# Designing a nanobody against a LytR/AlgR family response regulator

This site asks a binder to solve two chemical problems at once. It must cover nonpolar side chains on helices and a strand, and it must accommodate the charged groups and exposed loop backbone beside them, which are costly to remove from water without a new partner. The target is a LytR/AlgR family response regulator transcription factor from Alteromonadales, and the sequence may represent just one domain.

Target sequence: MREVELKTITLKGDNKNDEINAAPHHILFIKSSDNYCEITIQEGASTSRKLLRVSLSGLLKQLPEKTIILRCHRSYAVNLQNIQHYSGNAGGLQLSLHTIDIKIPVSRSYVKVIKDALSLIPKSC

Starting nanobody (VHH): QVQLVESGGGLVQPGGSLRLSCAASGISLALVRAGWYRQAPGKQRELVARSTRTGNTYYADSVKGRFTISRDNDKSTVYLQMNSLKPEDTAVYYCNIVVFFFSGERALESWGQGTQVTVSS

Structure prediction before any mutation:
Amino acid sequence: MREVELKTITLKGDNKNDEINAAPHHILFIKSSDNYCEITIQEGASTSRKLLRVSLSGLLKQLPEKTIILRCHRSYAVNLQNIQHYSGNAGGLQLSLHTIDIKIPVSRSYVKVIKDALSLIPKSC
Amino acid sequence: QVQLVESGGGLVQPGGSLRLSCAASGISLALVRAGWYRQAPGKQRELVARSTRTGNTYYADSVKGRFTISRDNDKSTVYLQMNSLKPEDTAVYYCNIVVFFFSGERALESWGQGTQVTVSS
Repeated sequence: MREVELKTITLKGDNKNDEINAAPHHILFIKSSDNYCEITIQEGASTSRKLLRVSLSGLLKQLPEKTIILRCHRSYAVNLQNIQHYSGNAGGLQLSLHTIDIKIPVSRSYVKVIKDALSLIPKSC
Repeated sequence: QVQLVESGGGLVQPGGSLRLSCAASGISLALVRAGWYRQAPGKQRELVARSTRTGNTYYADSVKGRFTISRDNDKSTVYLQMNSLKPEDTAVYYCNIVVFFFSGERALESWGQGTQVTVSS
């Protein structure tokens, strides 16, 4: 049984009653803008986007540490399970996802950590 | 290959302070759960402080308010600031890191060789 895939968790924003439910393994990526995070979630054949008033760091602290969702840019975090391939160099990467036609930027300071994390993933993904 | 090297231990009087450092090589600290453990003579190794990959911290009750774990990912170093030291804090202190797979299983675990802290009047 894969416990990290099974359970919906409650993610909370800064304000009372500002919350959403999500299964962490269904999160594709998170984009932050000002005081909000936009969480893009795979739901069957389609995706949904949910907004939460919280910093990216504050949101990431709420996720199970065993779920590999990593900040890759000042304004982005990505679920490494969903990466199809990447391009770029030490100055920055662009990540492609399996299920949605969006490029996720990896800024220079995150290139090494993203590459190190990808090197630890079994290739069966 | 992941290597962890502790430093900063030594002899200090009760009430004093020390800062332990754990230099990590071979892995990005942003990927790891980091921790400090200690083992006094005749006792089992015990968790002192933990810093999760996502920035949450945990402290043993015996050190809360006196010890602070922190990290500097750019310097690949984990720290333990120890204030208000007591004779019962005397032990060998070990740095530990853990990396997890997607399944939640441990992909990697590594330990340092330890640094001695002695608190003696």

Numbering runs sequentially along each chain, without an antibody scheme. All structures and changes in binding here come from computation, and none from measurement.

At the start, the binder's CDR1 loop lies against the target helix carrying V113 and D116. CDR2 meets the target stretch from L60 to L70, and CDR3 presents three consecutive phenylalanines. Each round makes one or more substitutions in the baseline, the best nanobody so far, and is judged against it.

Round 1. S28->G removes a CDR1 side chain that rests on target V113 and hydrogen-bonds to D116. The variant is expected to be a much weaker binder. It cannot be placed reliably on the target, so its contacts are unknown. Losing the hydroxyl and making the loop more flexible may both contribute.

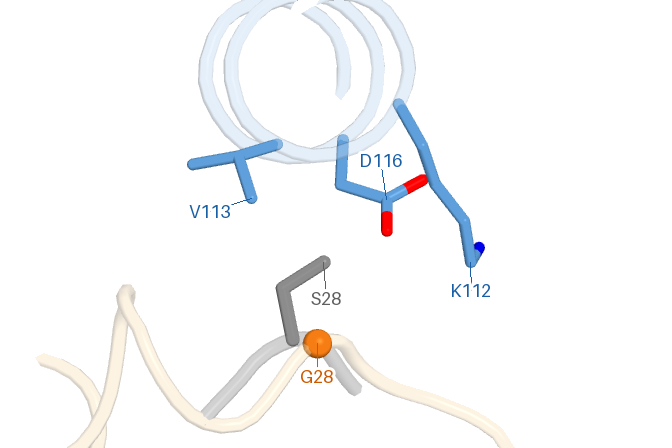
S28->G beside target K112, V113 and D116, with the old side chain in gray, the new residue in orange and the target residues in blue. Each close-up shows one of several predicted models, with close polar atoms joined by dashes; the text goes by what most predictions agree on, which may be fewer bonds.

Round 2. S28->T adds a methyl group to the same serine, next to target V113 and D116. Predicted binding is essentially unchanged, and the baseline keeps serine. Threonine touches V113 and D116 and hydrogen-bonds to target K112 and D116, while binder T54 loses contact with target L60. Either small hydroxyl side chain seems to suit this position.

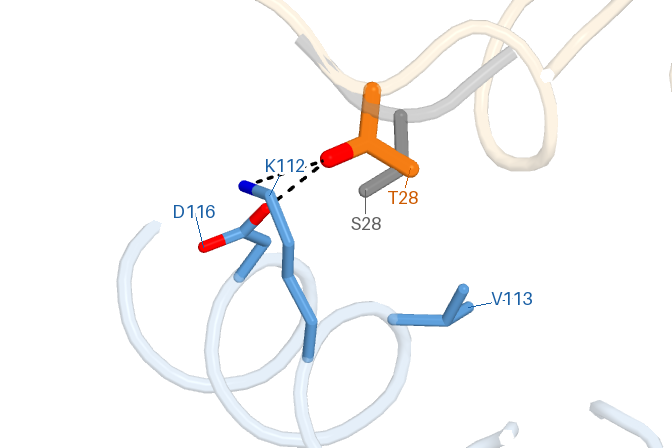
S28->T with target K112, V113 and D116.

Round 3. L31->V shortens a CDR1 leucine nestled among target L70, V113, D116 and A117. This is predicted to destabilize the complex severely, and no dependable bound arrangement emerges. Valine is also nonpolar, but it branches closer to the backbone and probably cannot span the gap between the target's helix and strand.

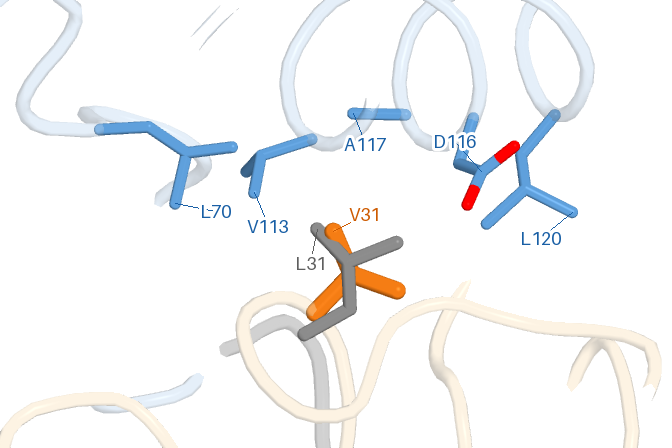
L31->V among target L70, V113, D116, A117 and L120.

Round 4. S28->W/F102->S enlarges the serine beside target V113 and D116 and removes a CDR3 ring that contacts target I68, L80, Q81 and I121. A far weaker binder is expected. Its placement is uncertain. Crowding by tryptophan and loss of nonpolar surface in CDR3 are both plausible causes, and this pair cannot separate them.

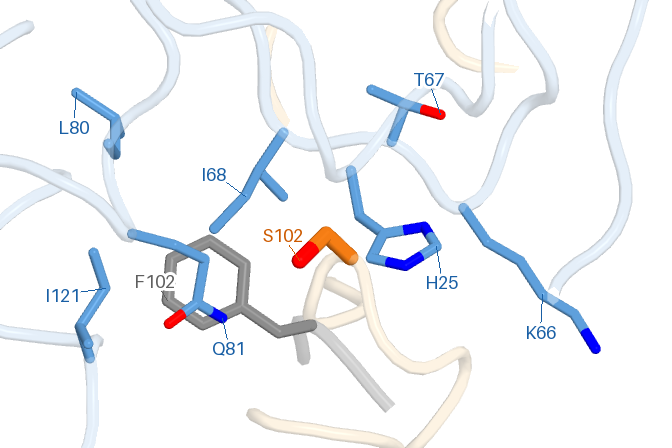
F102->S with nearby target residues, including I68, L80, Q81 and I121.

Round 5. T54->Y/F100->A replaces a CDR2 threonine touching target L60 and E65, and a CDR3 phenylalanine lying on target E65 and K66. Together they are predicted to stabilize the complex, and both enter the baseline. Y54 lies against target L60, K61 and L63 and hydrogen-bonds to the backbone of T67 and I69, whereas A100 only grazes its neighbors. Other contacts shift, with binder R53 leaving target L70. Tyrosine appears to serve both nonpolar surface and polar backbone, although this round alone cannot assign the gain.

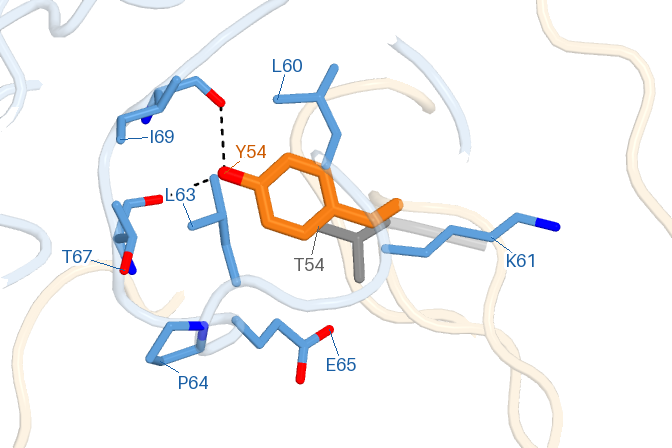
T54->Y with target L60, K61, L63, E65, T67 and I69.

Round 6. R53->G/L108->A removes a CDR2 arginine that hydrogen-bonds to the backbone of target E65 and T67, and trims a CDR3 leucine that just brushes target L120. The pair is predicted to destabilize the complex greatly, leaving no trustworthy model of the interface. The arginine's contacts make its loss the likelier cause, but L108 could also support the shape of CDR3.

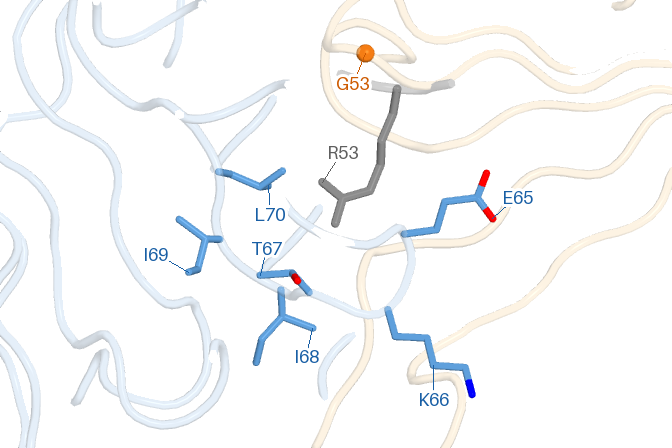
R53->G beside the target segment from E65 to L70.

Round 7. S28->K puts a long, positive side chain where serine hydrogen-bonds to target D116. The result is expected to be a weaker binder. Lysine lies along target K112 and V113 without forming a salt bridge to D116, and binder L31 loses target L70. The lysine is probably too long to present its charge where the hydroxyl sat.

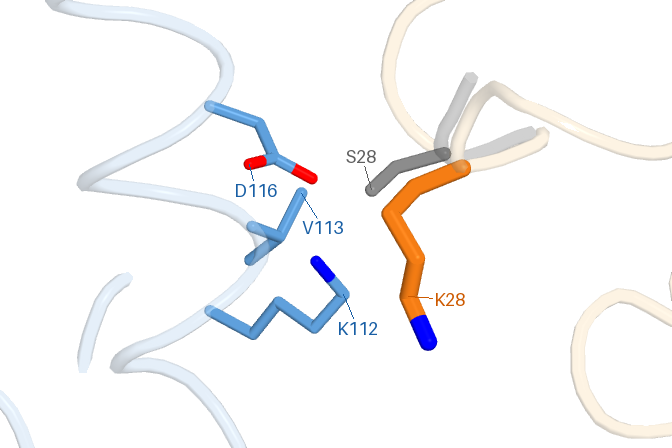
S28->K with target K112, V113 and D116.

Round 8. S28->D replaces the same hydrogen-bond partner of target D116 with a short acid. A large destabilization of the complex is predicted. Aspartate touches target V113 but brings its negative charge close to D116, and contacts with target L70, K61 and P122 disappear elsewhere. Exchanging a hydrogen bond for repulsion likely unsettles the wider interface.

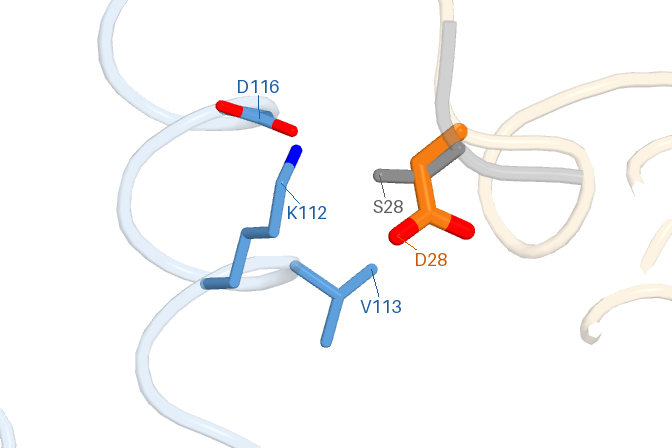
S28->D with target K112, V113 and D116.

Round 9. R53->K changes the basic side chain that binds the backbone of target E65 and T67. This variant is expected to be a stronger binder and becomes the baseline. Lysine keeps both hydrogen bonds and adds contact with target L70, although binder F102 leaves target P122. Its slimmer tip may reach the backbone carbonyls while letting its carbon chain settle against the leucine.

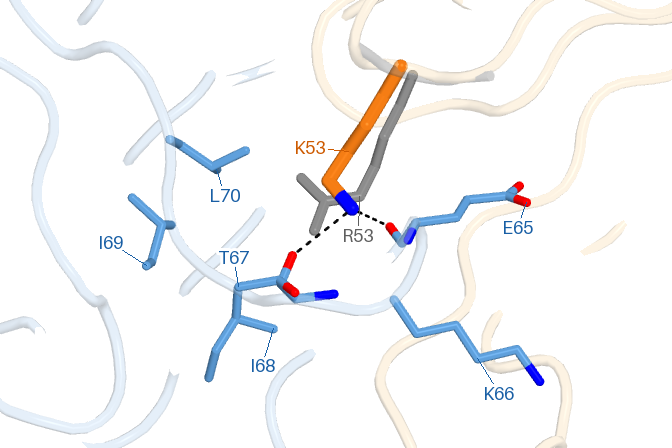
R53->K beside target residues E65 to L70.

Round 10. F102->R replaces a phenylalanine that now touches target E5 and K66 and shares a backbone-to-backbone hydrogen bond with K66. The predicted stability of the complex hardly moves, so the baseline stands. Arginine finds no lasting partner on the target, which suggests that the phenylalanine's contacts bring little net benefit.

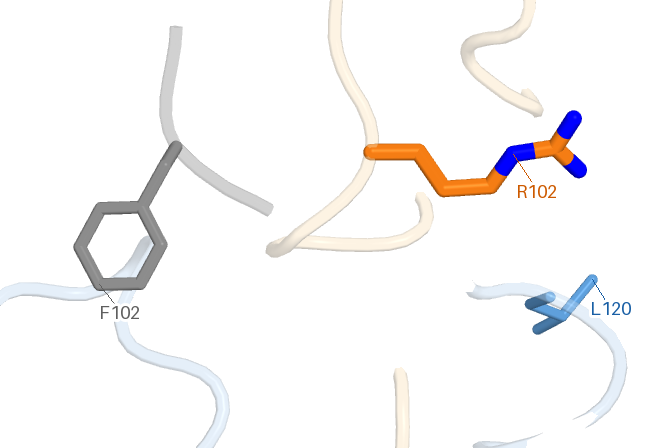
F102->R near target L120, with the old binder superimposed on the new pose.

Round 11. G26->Y/R33->Y places two tyrosines in CDR1. The glycine has no consistent target contact, while the arginine lies against target E65 and forms a salt bridge with it. The double variant is expected to be a much weaker binder. Y33 still touches E65 but cannot pair with its charge, and Y26 gains no steady partner. Binder L31 also loses target L70 and V113. The missing salt bridge is a likely cause, though replacing glycine may distort the loop too.

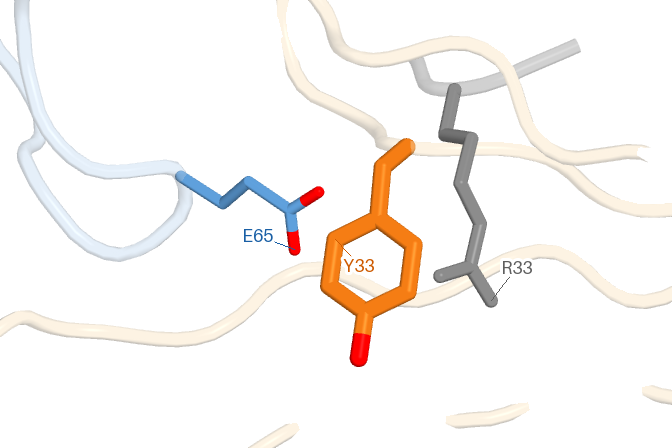
R33->Y beside target E65.

Round 12. Y54->T restores the original threonine in place of the tyrosine that covers target L60, K61 and L63 and bonds to the backbone of T67 and I69. The reversal is predicted to destabilize the complex sharply. Threonine retains L60 and K61 but loses L63 and both hydrogen bonds. This single substitution isolates the value of tyrosine in the current baseline, probably because its ring carries the hydroxyl far enough to meet the backbone.

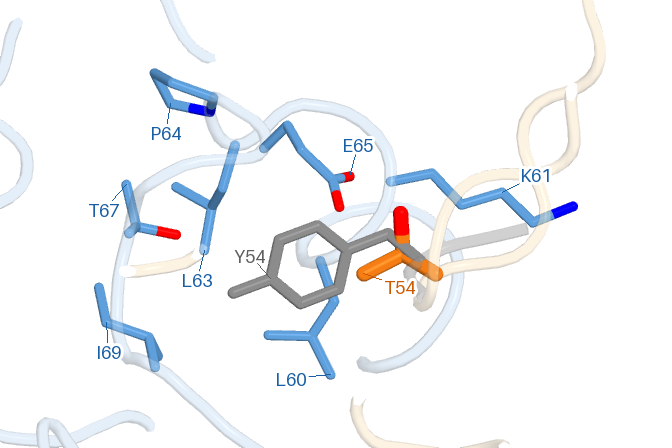
Y54->T with target L60, K61, L63, E65, T67 and I69.

Round 13. S28->Y/Y54->I puts a ring at the serine resting on target V113 and removes the tyrosine that links target L60, K61 and L63 to the T67 and I69 backbone. The expected result is a far weaker binder, with no well-defined position on the target. Isoleucine lacks tyrosine's reach and hydroxyl, and Y28 may crowd the helix, but their separate costs are unknown.

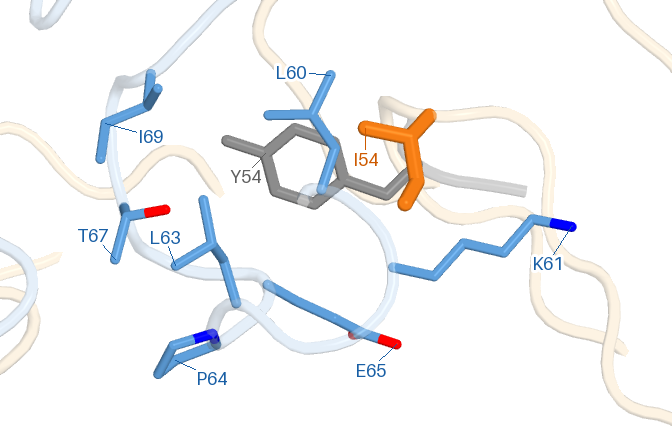
Y54->I with target L60, K61, L63, E65, T67 and I69.

Round 14. S103->K adds a positive charge at a CDR3 position with no persistent target contact. It is predicted neither to stabilize nor to destabilize the complex appreciably, and serine stays. Lysine likewise finds no partner and may simply face solvent. Binder S28 and L31 lose their respective contacts with target V113 and L70, at no evident cost.

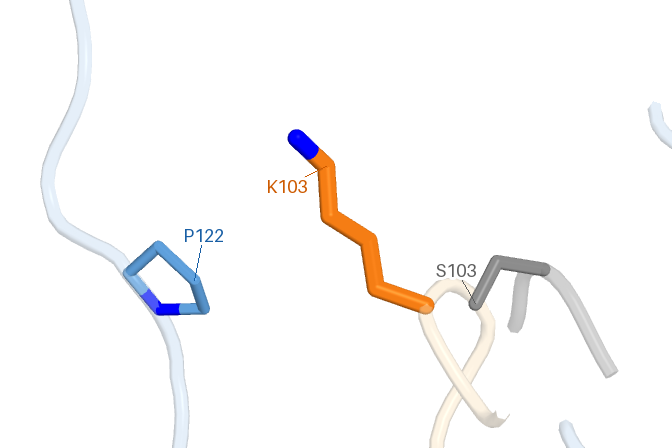
S103->K near target P122, with the old binder overlaid on the new pose.

Round 15. T52->Q lengthens a CDR2 residue that sits against target E65. The substitution is predicted to destabilize the complex. Glutamine still touches E65, and binder K53 gains a backbone hydrogen bond to it, but the salt bridge from binder R33 disappears. The longer side chain may disturb that charge pair, which is also lost in round 11.

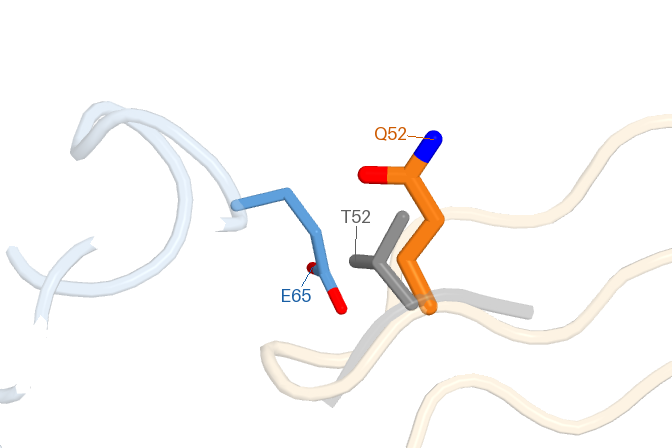
T52->Q beside target E65.

Round 16. F102->L exchanges the phenylalanine at target E5 and K66 for a smaller, aliphatic residue. A stronger binder is expected, and leucine joins the baseline. It settles on target L120, while binder A100 gains contact with target E65 and binder F101 with target K66. Since arginine brings no gain here, the benefit probably comes from leucine's own fit and the accompanying adjustment of CDR3.

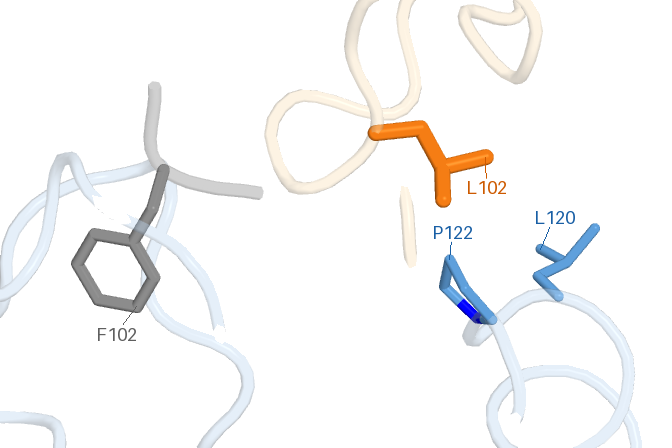
F102->L near target L120 and P122, with the old binder superimposed on the new pose.

Round 17. F101->L makes the same exchange one position earlier, where the ring contacts target K66, I68 and L120. This is predicted to destabilize the complex, so phenylalanine remains. L101 keeps only L120, binder L102 moves from target L120 to I68, and binder S28 loses target V113. The broader ring seems necessary to bridge the target's loop and helix.

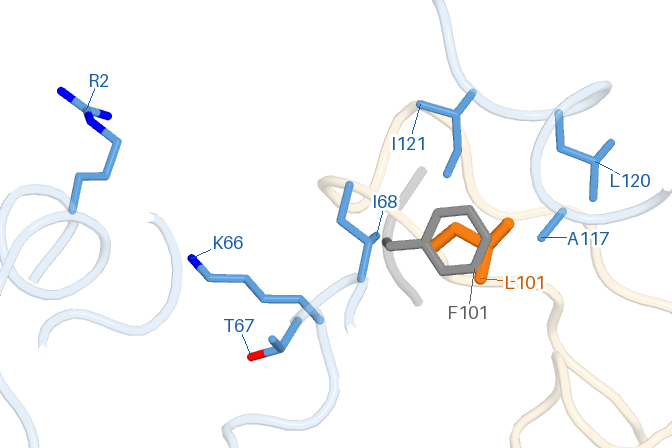
F101->L with surrounding target residues, including K66, I68 and L120.

The best design is the baseline from round 16, carrying R53->K/T54->Y/F100->A/F102->L. It is expected to be a much stronger binder than the starting nanobody, and its interface is modelled with confidence.

Final sequence: QVQLVESGGGLVQPGGSLRLSCAASGISLALVRAGWYRQAPGKQRELVARSTKYGNTYYADSVKGRFTISRDNDKSTVYLQMNSLKPEDTAVYYCNIVVAFLSGERALESWGQGTQVTVSS

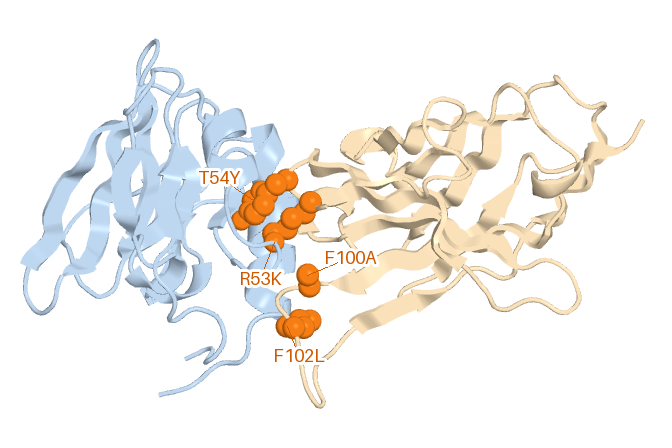
The whole final complex, with the target in pale blue, the binder in pale orange and side chains that differ from the start as orange spheres.

For this target, the predictions favor side chains that combine nonpolar contact with a well-placed polar tip. In CDR2, Y54 covers target L60, K61 and L63 and K53 meets target L70, while both hydrogen-bond to exposed target backbone. Binder N56 adds another backbone bond, though its importance is untested. Target E65 appears best served by a positive residue at binder position 33, with a compact neighbor at 52.

Along the target helix, the favored binder residues are a small hydroxyl side chain at 28, facing D116, and a leucine at 31 that reaches across to L70. In CDR3, the predictions favor an aromatic ring at 101 and leucine at 102, both against target L120. Alanine is accommodated at 100, although its own effect is never isolated.

The predictions argue against glycine or a charge at binder position 28, especially an acid, and large rings there are suspect, though tried only in pairs. They also disfavor smaller side chains at 31, 54 and 101, and changes that break the salt bridge to target E65. Extra positive charge at 102 or 103 finds no partner and offers no expected gain.